Antibody variants against a bacterial phosphoribosyl-AMP cyclohydrolase

This site on a bacterial phosphoribosyl-AMP cyclohydrolase poses a problem of mixed chemistry: a binder must fit a surface made mostly of loops, where many acidic side chains lie among arginines and hydrophobic residues. None of the binders here has been made or tested, and all structures and binding outcomes are computed.

Target sequence: MSIAQEVRFGEDGLIPVVITDAETRRLLVLCYMNAEALEKTISEGRVHTYSRSRGRVVLKGVTSGHVQALEEIRVNCDGNSLEIRVVQEVAACHAGYYSCFYRHWNPSDGTWSVDDERVFDPDRVYA

Starting antibody Fv: VH: QVQLVQSGAEVKKPGASVKVSCKAFGYTFTFGRTHWVRQAPGQGLEWVGWIFGDTGRTNYAQKFQGRVTMTRDTSISTAYMELSRLRSDDTAVYYCARKNFGPRPTWIWGQGTMVTVSS VL: DIQMTQSPSSVSASVGDRVTIACRASESIYKLLNWYQQRPGKAPQLLITAADILESGVPSRFSGSGSGTDFTLTINSLQPEDFATYYCQQTFSRPFTFGGGTKLEIK

A model of the two together, with the target as the first chain:
Amino acid sequence: MSIAQEVRFGEDGLIPVVITDAETRRLLVLCYMNAEALEKTISEGRVHTYSRSRGRVVLKGVTSGHVQALEEIRVNCDGNSLEIRVVQEVAACHAGYYSCFYRHWNPSDGTWSVDDERVFDPDRVYA
Amino acid sequence: QVQLVQSGAEVKKPGASVKVSCKAFGYTFTFGRTHWVRQAPGQGLEWVGWIFGDTGRTNYAQKFQGRVTMTRDTSISTAYMELSRLRSDDTAVYYCARKNFGPRPTWIWGQGTMVTVSS
Amino acid sequence: DIQMTQSPSSVSASVGDRVTIACRASESIYKLLNWYQQRPGKAPQLLITAADILESGVPSRFSGSGSGTDFTLTINSLQPEDFATYYCQQTFSRPFTFGGGTKLEIK
Repeated sequence: MSIAQEVRFGEDGLIPVVITDAETRRLLVLCYMNAEALEKTISEGRVHTYSRSRGRVVLKGVTSGHVQALEEIRVNCDGNSLEIRVVQEVAACHAGYYSCFYRHWNPSDGTWSVDDERVFDPDRVYA
Repeated sequence: QVQLVQSGAEVKKPGASVKVSCKAFGYTFTFGRTHWVRQAPGQGLEWVGWIFGDTGRTNYAQKFQGRVTMTRDTSISTAYMELSRLRSDDTAVYYCARKNFGPRPTWIWGQGTMVTVSS
Repeated sequence: DIQMTQSPSSVSASVGDRVTIACRASESIYKLLNWYQQRPGKAPQLLITAADILESGVPSRFSGSGSGTDFTLTINSLQPEDFATYYCQQTFSRPFTFGGGTKLEIK
């Protein structure tokens, strides 16, 4: 049974995917999948994305080695976006943070605050 | 300060069951996984499985499938591992471990529980 | 199951020495490899995650490298507290298997 036939991809062949931490429910990263990426994610149990710059499906985290293990897929009410819950050992963020959503804007004073510490040095991983 | 405290040593006969507890202090237990790892005397480490705190979903190493049961009680921040039909080669120290989530996630381990299986 | 092979099984070294410990996976695990230190009678302590990322509070004399199937833990300028047993563990595929360990002894 292919879940990719049961969801609605956009005109560009992509579905937006919110990756969340299966352990904490923390939002980690927003990415995009085509049908092939979604099917590989399910069959291999590791998150795959469609790389617009490379024009192909890639294993998320392949360069850093920080791959994400699939635990659960959820679909929104319209069938046109996904939440994928993962077990993540290191980080989702190329900037070296556990989550790509590592800072927040303060509506009370209009300033930004960084919430987290880097878990790795991105210059040493992505050089 | 985050800490995992395990139940005390147990001596069991072959064929019996043992239930080891792992109580978490200093953080919210309902998130995360509790891993169980064992170590026979003089030997290396062996992963047994894990349990998710909020859902209670489990994953066991195939070697233990059918003999191990992992549970938790979120009201007292405690995970349990029960191993049945004990054999002498189940003699080991059993550890629990959890990731402590914060600005920089890290791992914490319990002190270990010696389970001795002898006739 | 993914087999993890450590070498050597033991090593004798002096304070101040540089020591290298190898770990090999039977198939690619990308960089999903942890290194642990275990002192006698104590629980293992995580030193390195994802092959090369030091855990908080771990001295910089420890480093890790590798990807795919071949991995290395290096300890530069050994200190007296470094004499312990070291384990690798793959976290790519269940069961999350460990290497057989490397005992680091004082010479």

Binder residues are marked HC (heavy chain) or LC (light chain), and unmarked residues belong to the target. Numbering is sequential along each chain.

Against the starting design, the HC proline 105 to tryptophan mutant loses on predicted affinity. The proline, in CDR-H3, rests against Tyr98, whereas the mutant cannot be placed reliably on the target. The indole may be too bulky, or the loop may need proline's rigidity. The start remains the working design.

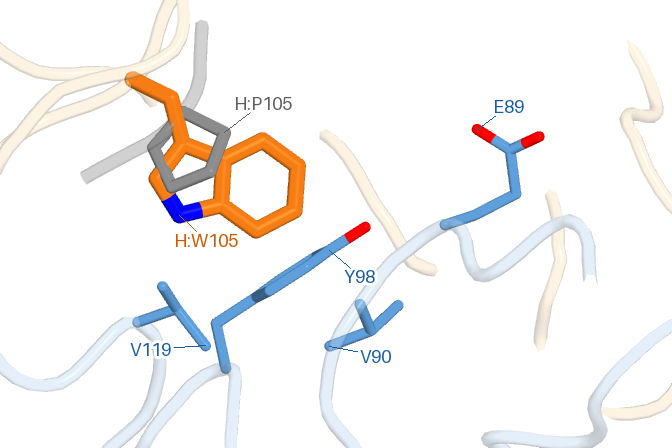
HC proline 105 to tryptophan, with the old side chain gray, the new one orange, and target Glu89, Val90, Tyr98 and Val119 blue. These views use one predicted model apiece and draw its polar contacts as dashes; the discussion ignores those that don't recur across predictions.

Predicted binding after mutation of HC arginine 104 to aspartate is weaker. This CDR-H3 arginine hydrogen-bonds to the Arg118 backbone and lies against Val119, and no dependable complex emerges with aspartate. A short carboxylate probably cannot replace a long hydrogen-bond donor, and the arginine stays.

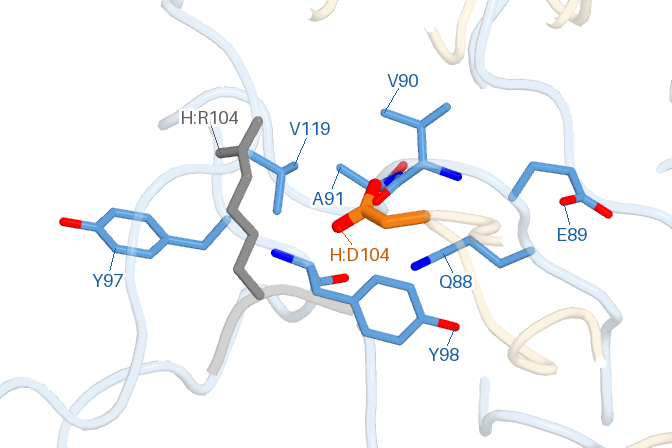
HC arginine 104 to aspartate, overlaid on the earlier pose near Glu89, Tyr98 and Val119.

With LC phenylalanine 92 changed to aspartate, the modelled interaction is undermined. The CDR-L3 phenylalanine contacts Arg46 and Val67, and its backbone hydrogen-bonds to Arg46. Although aspartate could in principle pair with that arginine, the mutant's placement is uncertain, suggesting that nonpolar contact matters more here.

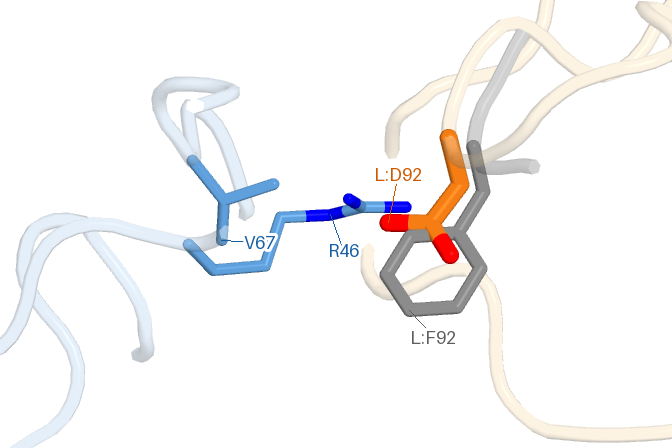
LC phenylalanine 92 to aspartate, overlaid on the earlier pose beside Arg46 and Val67.

In CDR-H1, HC phenylalanine 31 is changed to glutamate. The predicted outcome for binding is an improvement. Both side chains lie against Thr24, so the contacts do not explain the gain, though a polar residue may be better suited if the position is partly exposed. This mutant becomes the working design.

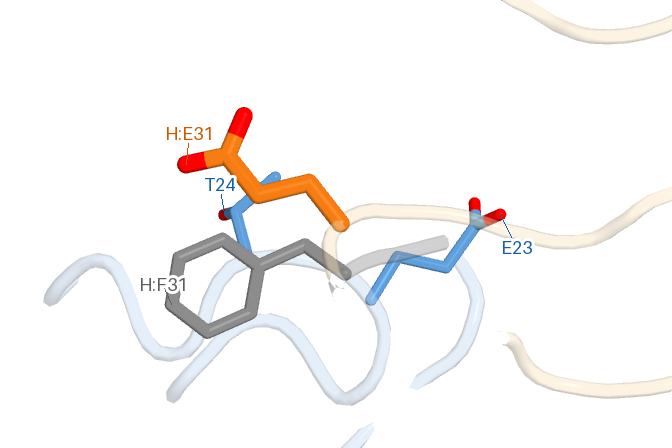
HC phenylalanine 31 to glutamate, with Glu23 and Thr24.

Against the working design, the LC lysine 31 to serine mutant roughly ties on predicted affinity. Serine keeps this CDR-L1 position's contact with Gly65 and adds a hydrogen bond to the Ser64 backbone. That bond may merely replace one to water, and the lysine is retained.

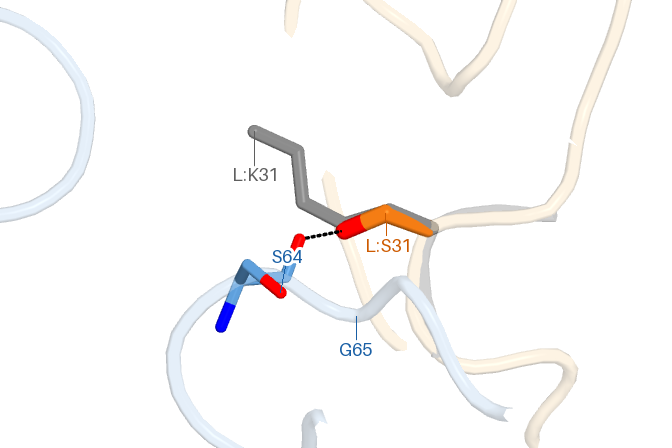
LC lysine 31 to serine, with Ser64 and Gly65.

Computed binding after mutation of HC arginine 57 to alanine is far weaker. In the working design this CDR-H2 arginine forms a salt bridge with Glu71, on a target strand. Alanine removes charge, polarity and most of the side chain at once, and the mutant has no reliable binding mode. This result alone cannot show which loss matters.

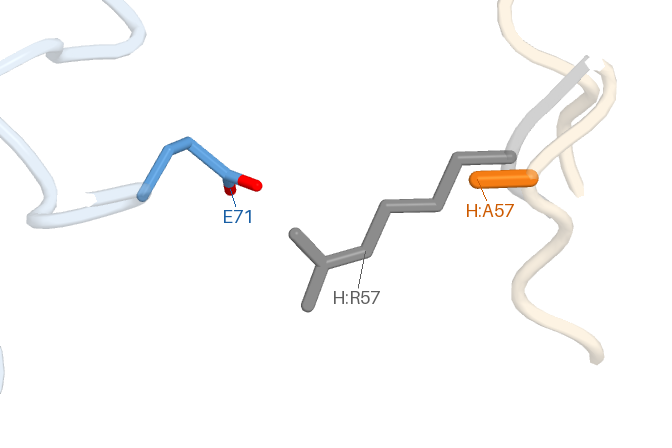
HC arginine 57 to alanine, superimposed on the earlier pose near Glu71.

With LC tyrosine 30 changed to leucine, the predicted interaction is essentially undisturbed. The CDR-L1 tyrosine sits against Leu59, while leucine only grazes Leu59 and Val67. Close aromatic contact here therefore seems to contribute little. The working design keeps its tyrosine.

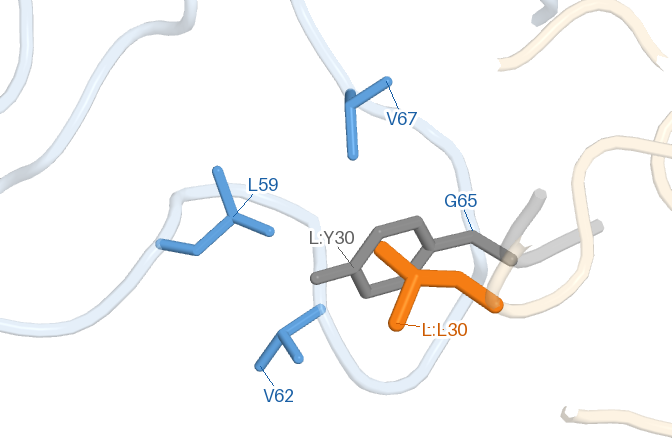
LC tyrosine 30 to leucine, with Leu59, Val62, Gly65 and Val67.

HC arginine 33, in CDR-H1, is changed to asparagine. The expected outcome for binding is a steep decline. The arginine forms salt bridges with Glu23 and Glu89, contacts Val87, and hydrogen-bonds to Glu23 through its backbone. The mutant cannot be positioned with confidence, plausibly because a short, neutral amide can neither span nor offset two carboxylates.

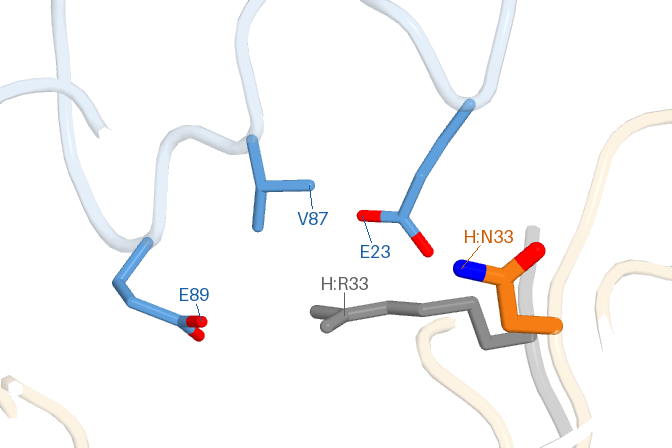
HC arginine 33 to asparagine, superimposed on the earlier pose with Glu23, Val87 and Glu89.

Against the working design, the HC arginine 57 to asparagine mutant about ties on computed affinity. Asparagine gives up the Glu71 salt bridge and makes no persistent target contact. The bridge thus appears dispensable, and the contacts do not explain why alanine fares so poorly. A polar side chain may help support the loop. Arginine is retained.

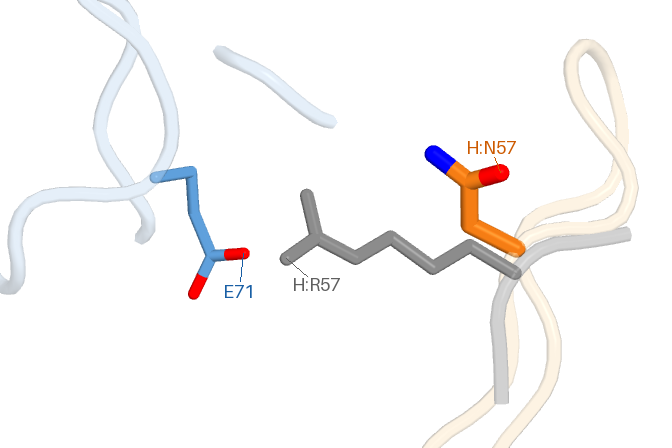
HC arginine 57 to asparagine, with Glu71.

Predicted binding after mutation of LC alanine 50 to phenylalanine is much weaker. The CDR-L2 alanine fits against Val90, and the mutant yields no trustworthy arrangement of the complex. A space that suits a methyl group probably cannot hold a phenyl ring, so alanine stays.

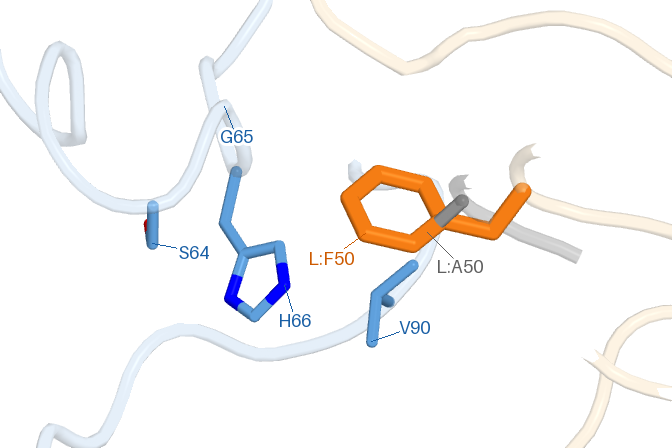
LC alanine 50 to phenylalanine, with Ser64, Gly65, His66 and Val90.

Due to mutation of LC arginine 94 to tyrosine, the modelled interaction is greatly reinforced. The CDR-L3 arginine has no lasting target contact, and tyrosine only brushes Glu71 and Val87, but the surrounding network shifts. HC Arg33 trades its Glu89 salt bridge and Val87 contact for a salt bridge with Glu71. Glu89 in turn gains a salt bridge with HC Lys99 and a hydrogen bond from HC Trp107. The benefit may come mainly from this rearranged charge pairing. The mutation joins HC Glu31 in the working design.

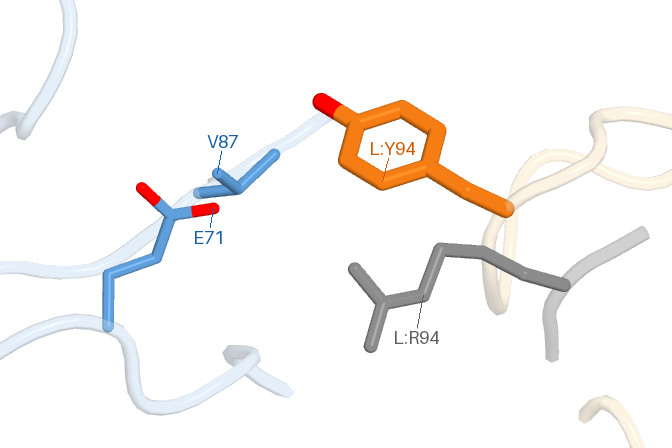
LC arginine 94 to tyrosine, with Glu71 and Val87.

In CDR-H3, HC glycine 102 is changed to arginine. The predicted outcome is better binding. Where glycine makes no stable contact, arginine lies against Asp116 and forms a salt bridge with it, apparently outweighing the nearby positive charge of Arg26. HC Lys99 gains a Glu23 salt bridge and packing against Glu89, and HC Pro105 reaches Val119. Meanwhile, HC Pro103 loses contact with Asp116, and HC Trp107 loses its hydrogen bond to Glu89. This mutation is also carried forward.

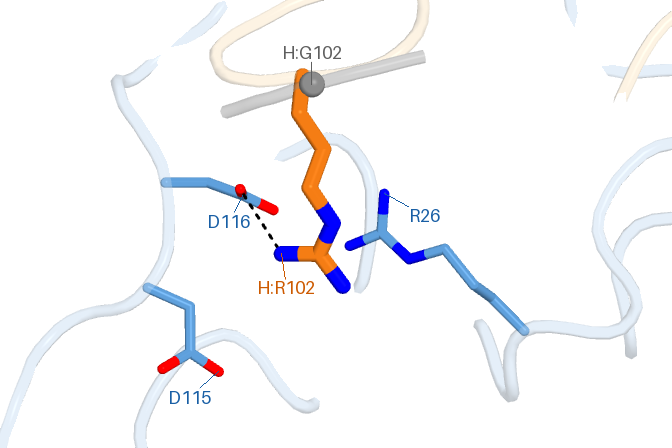
HC glycine 102 to arginine, with Arg26, Asp115 and Asp116.

Against this working design, the HC proline 105 to phenylalanine mutant loses on predicted affinity. Phenylalanine keeps the Tyr98 and Val119 contacts and adds Glu89 and Val90, while HC Lys99 and HC Arg104 also gain contacts. However, HC Lys99 loses its Glu89 salt bridge, LC Ala50 leaves Val90, and LC Lys31 loses a backbone hydrogen bond with Gly65. Together with the tryptophan result, this suggests that a large ring here displaces useful neighbouring interactions.

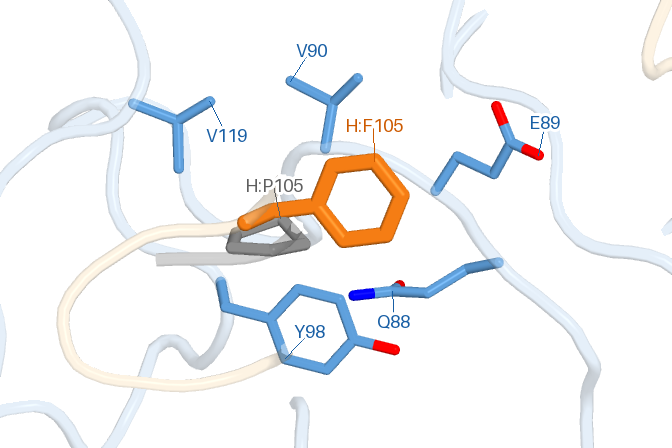
HC proline 105 to phenylalanine, with Glu89, Val90, Tyr98 and Val119.

Binding after mutation of HC tryptophan 107 to phenylalanine is expected to be weaker. Either ring at this CDR-H3 position makes only marginal contact with Glu89. Packing against that glutamate passes from HC Lys99 to LC Phe96, so the tryptophan, which is kept, may act indirectly by positioning the lysine.

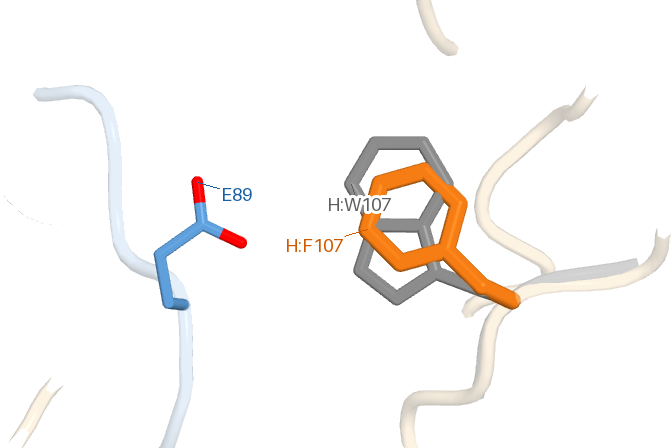
HC tryptophan 107 to phenylalanine, with Glu89.

Due to mutation of HC proline 103 to glycine, the computed interaction is undermined. The proline rests on Glu117 and shares a backbone hydrogen bond with it, whereas glycine holds no consistent contact. HC Arg102 also moves away from Arg26 and loses its Asp116 salt bridge. Added flexibility probably loosens this stretch of CDR-H3, and proline stays.

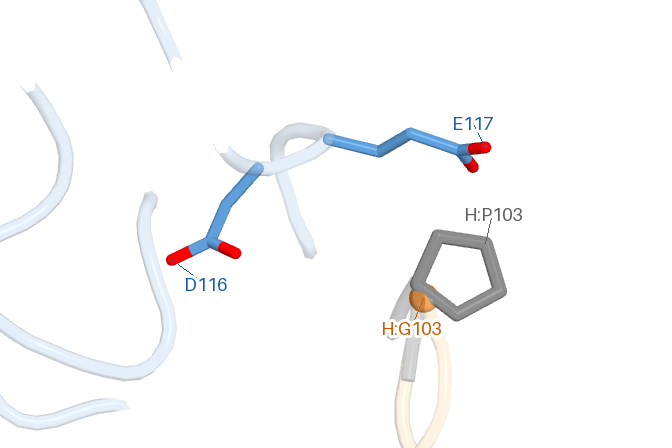
HC proline 103 to glycine, with Asp116 and Glu117.

LC phenylalanine 92 is again changed to aspartate, now in the current working design. The predicted outcome for binding is a large decline. Phenylalanine still contacts Arg46 and Val67, and the mutant again lacks a well-defined placement. The intervening mutations evidently do not compensate for losing this ring.

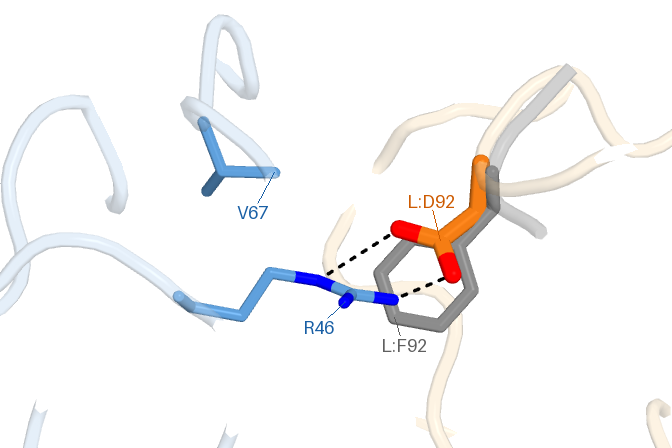
LC phenylalanine 92 to aspartate, overlaid on the working design's pose beside Arg46 and Val67.

The best design overall combines HC Glu31, HC Arg102 and LC Tyr94. It is predicted to bind far better than the start, and its interface is modelled with confidence.

Final sequence: VH: QVQLVQSGAEVKKPGASVKVSCKAFGYTFTEGRTHWVRQAPGQGLEWVGWIFGDTGRTNYAQKFQGRVTMTRDTSISTAYMELSRLRSDDTAVYYCARKNFRPRPTWIWGQGTMVTVSS VL: DIQMTQSPSSVSASVGDRVTIACRASESIYKLLNWYQQRPGKAPQLLITAADILESGVPSRFSGSGSGTDFTLTINSLQPEDFATYYCQQTFSYPFTFGGGTKLEIK

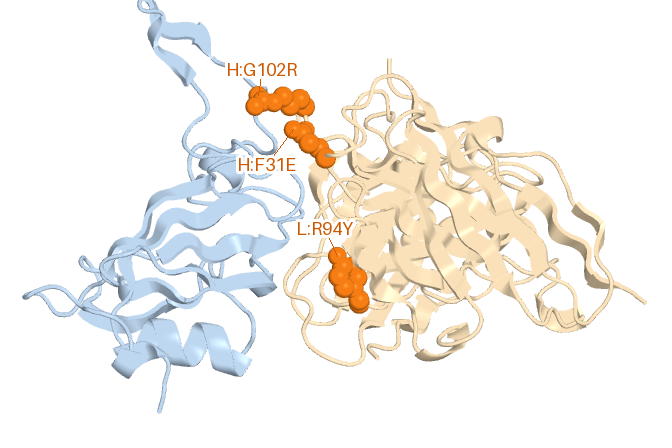
The final complex, with the target pale blue, the binder pale orange, and side chains that differ from the start as orange spheres.

The predictions favor long, basic side chains facing the target's carboxylates: HC Arg33 at Glu23 and Glu71, HC Lys99 at Glu23 and Glu89, and HC Arg102 at Asp116. HC Arg104 adds a hydrogen bond to the target backbone. Positive charge is not preferred everywhere, since tyrosine does far better than arginine at LC 94. Glutamate is favored over phenylalanine at HC 31.

Around this network, the predictions favor phenylalanine at LC 92 against Arg46 and Val67, a small residue at LC 50 against Val90, tryptophan at HC 107, and prolines at HC 103 and HC 105. LC 30 tolerates leucine, LC 31 serine, and HC 57 asparagine but not alanine. The changes to avoid are large rings at LC 50 or HC 105, aspartate at LC 92 or HC 104, a short neutral residue at HC 33, and glycine at HC 103.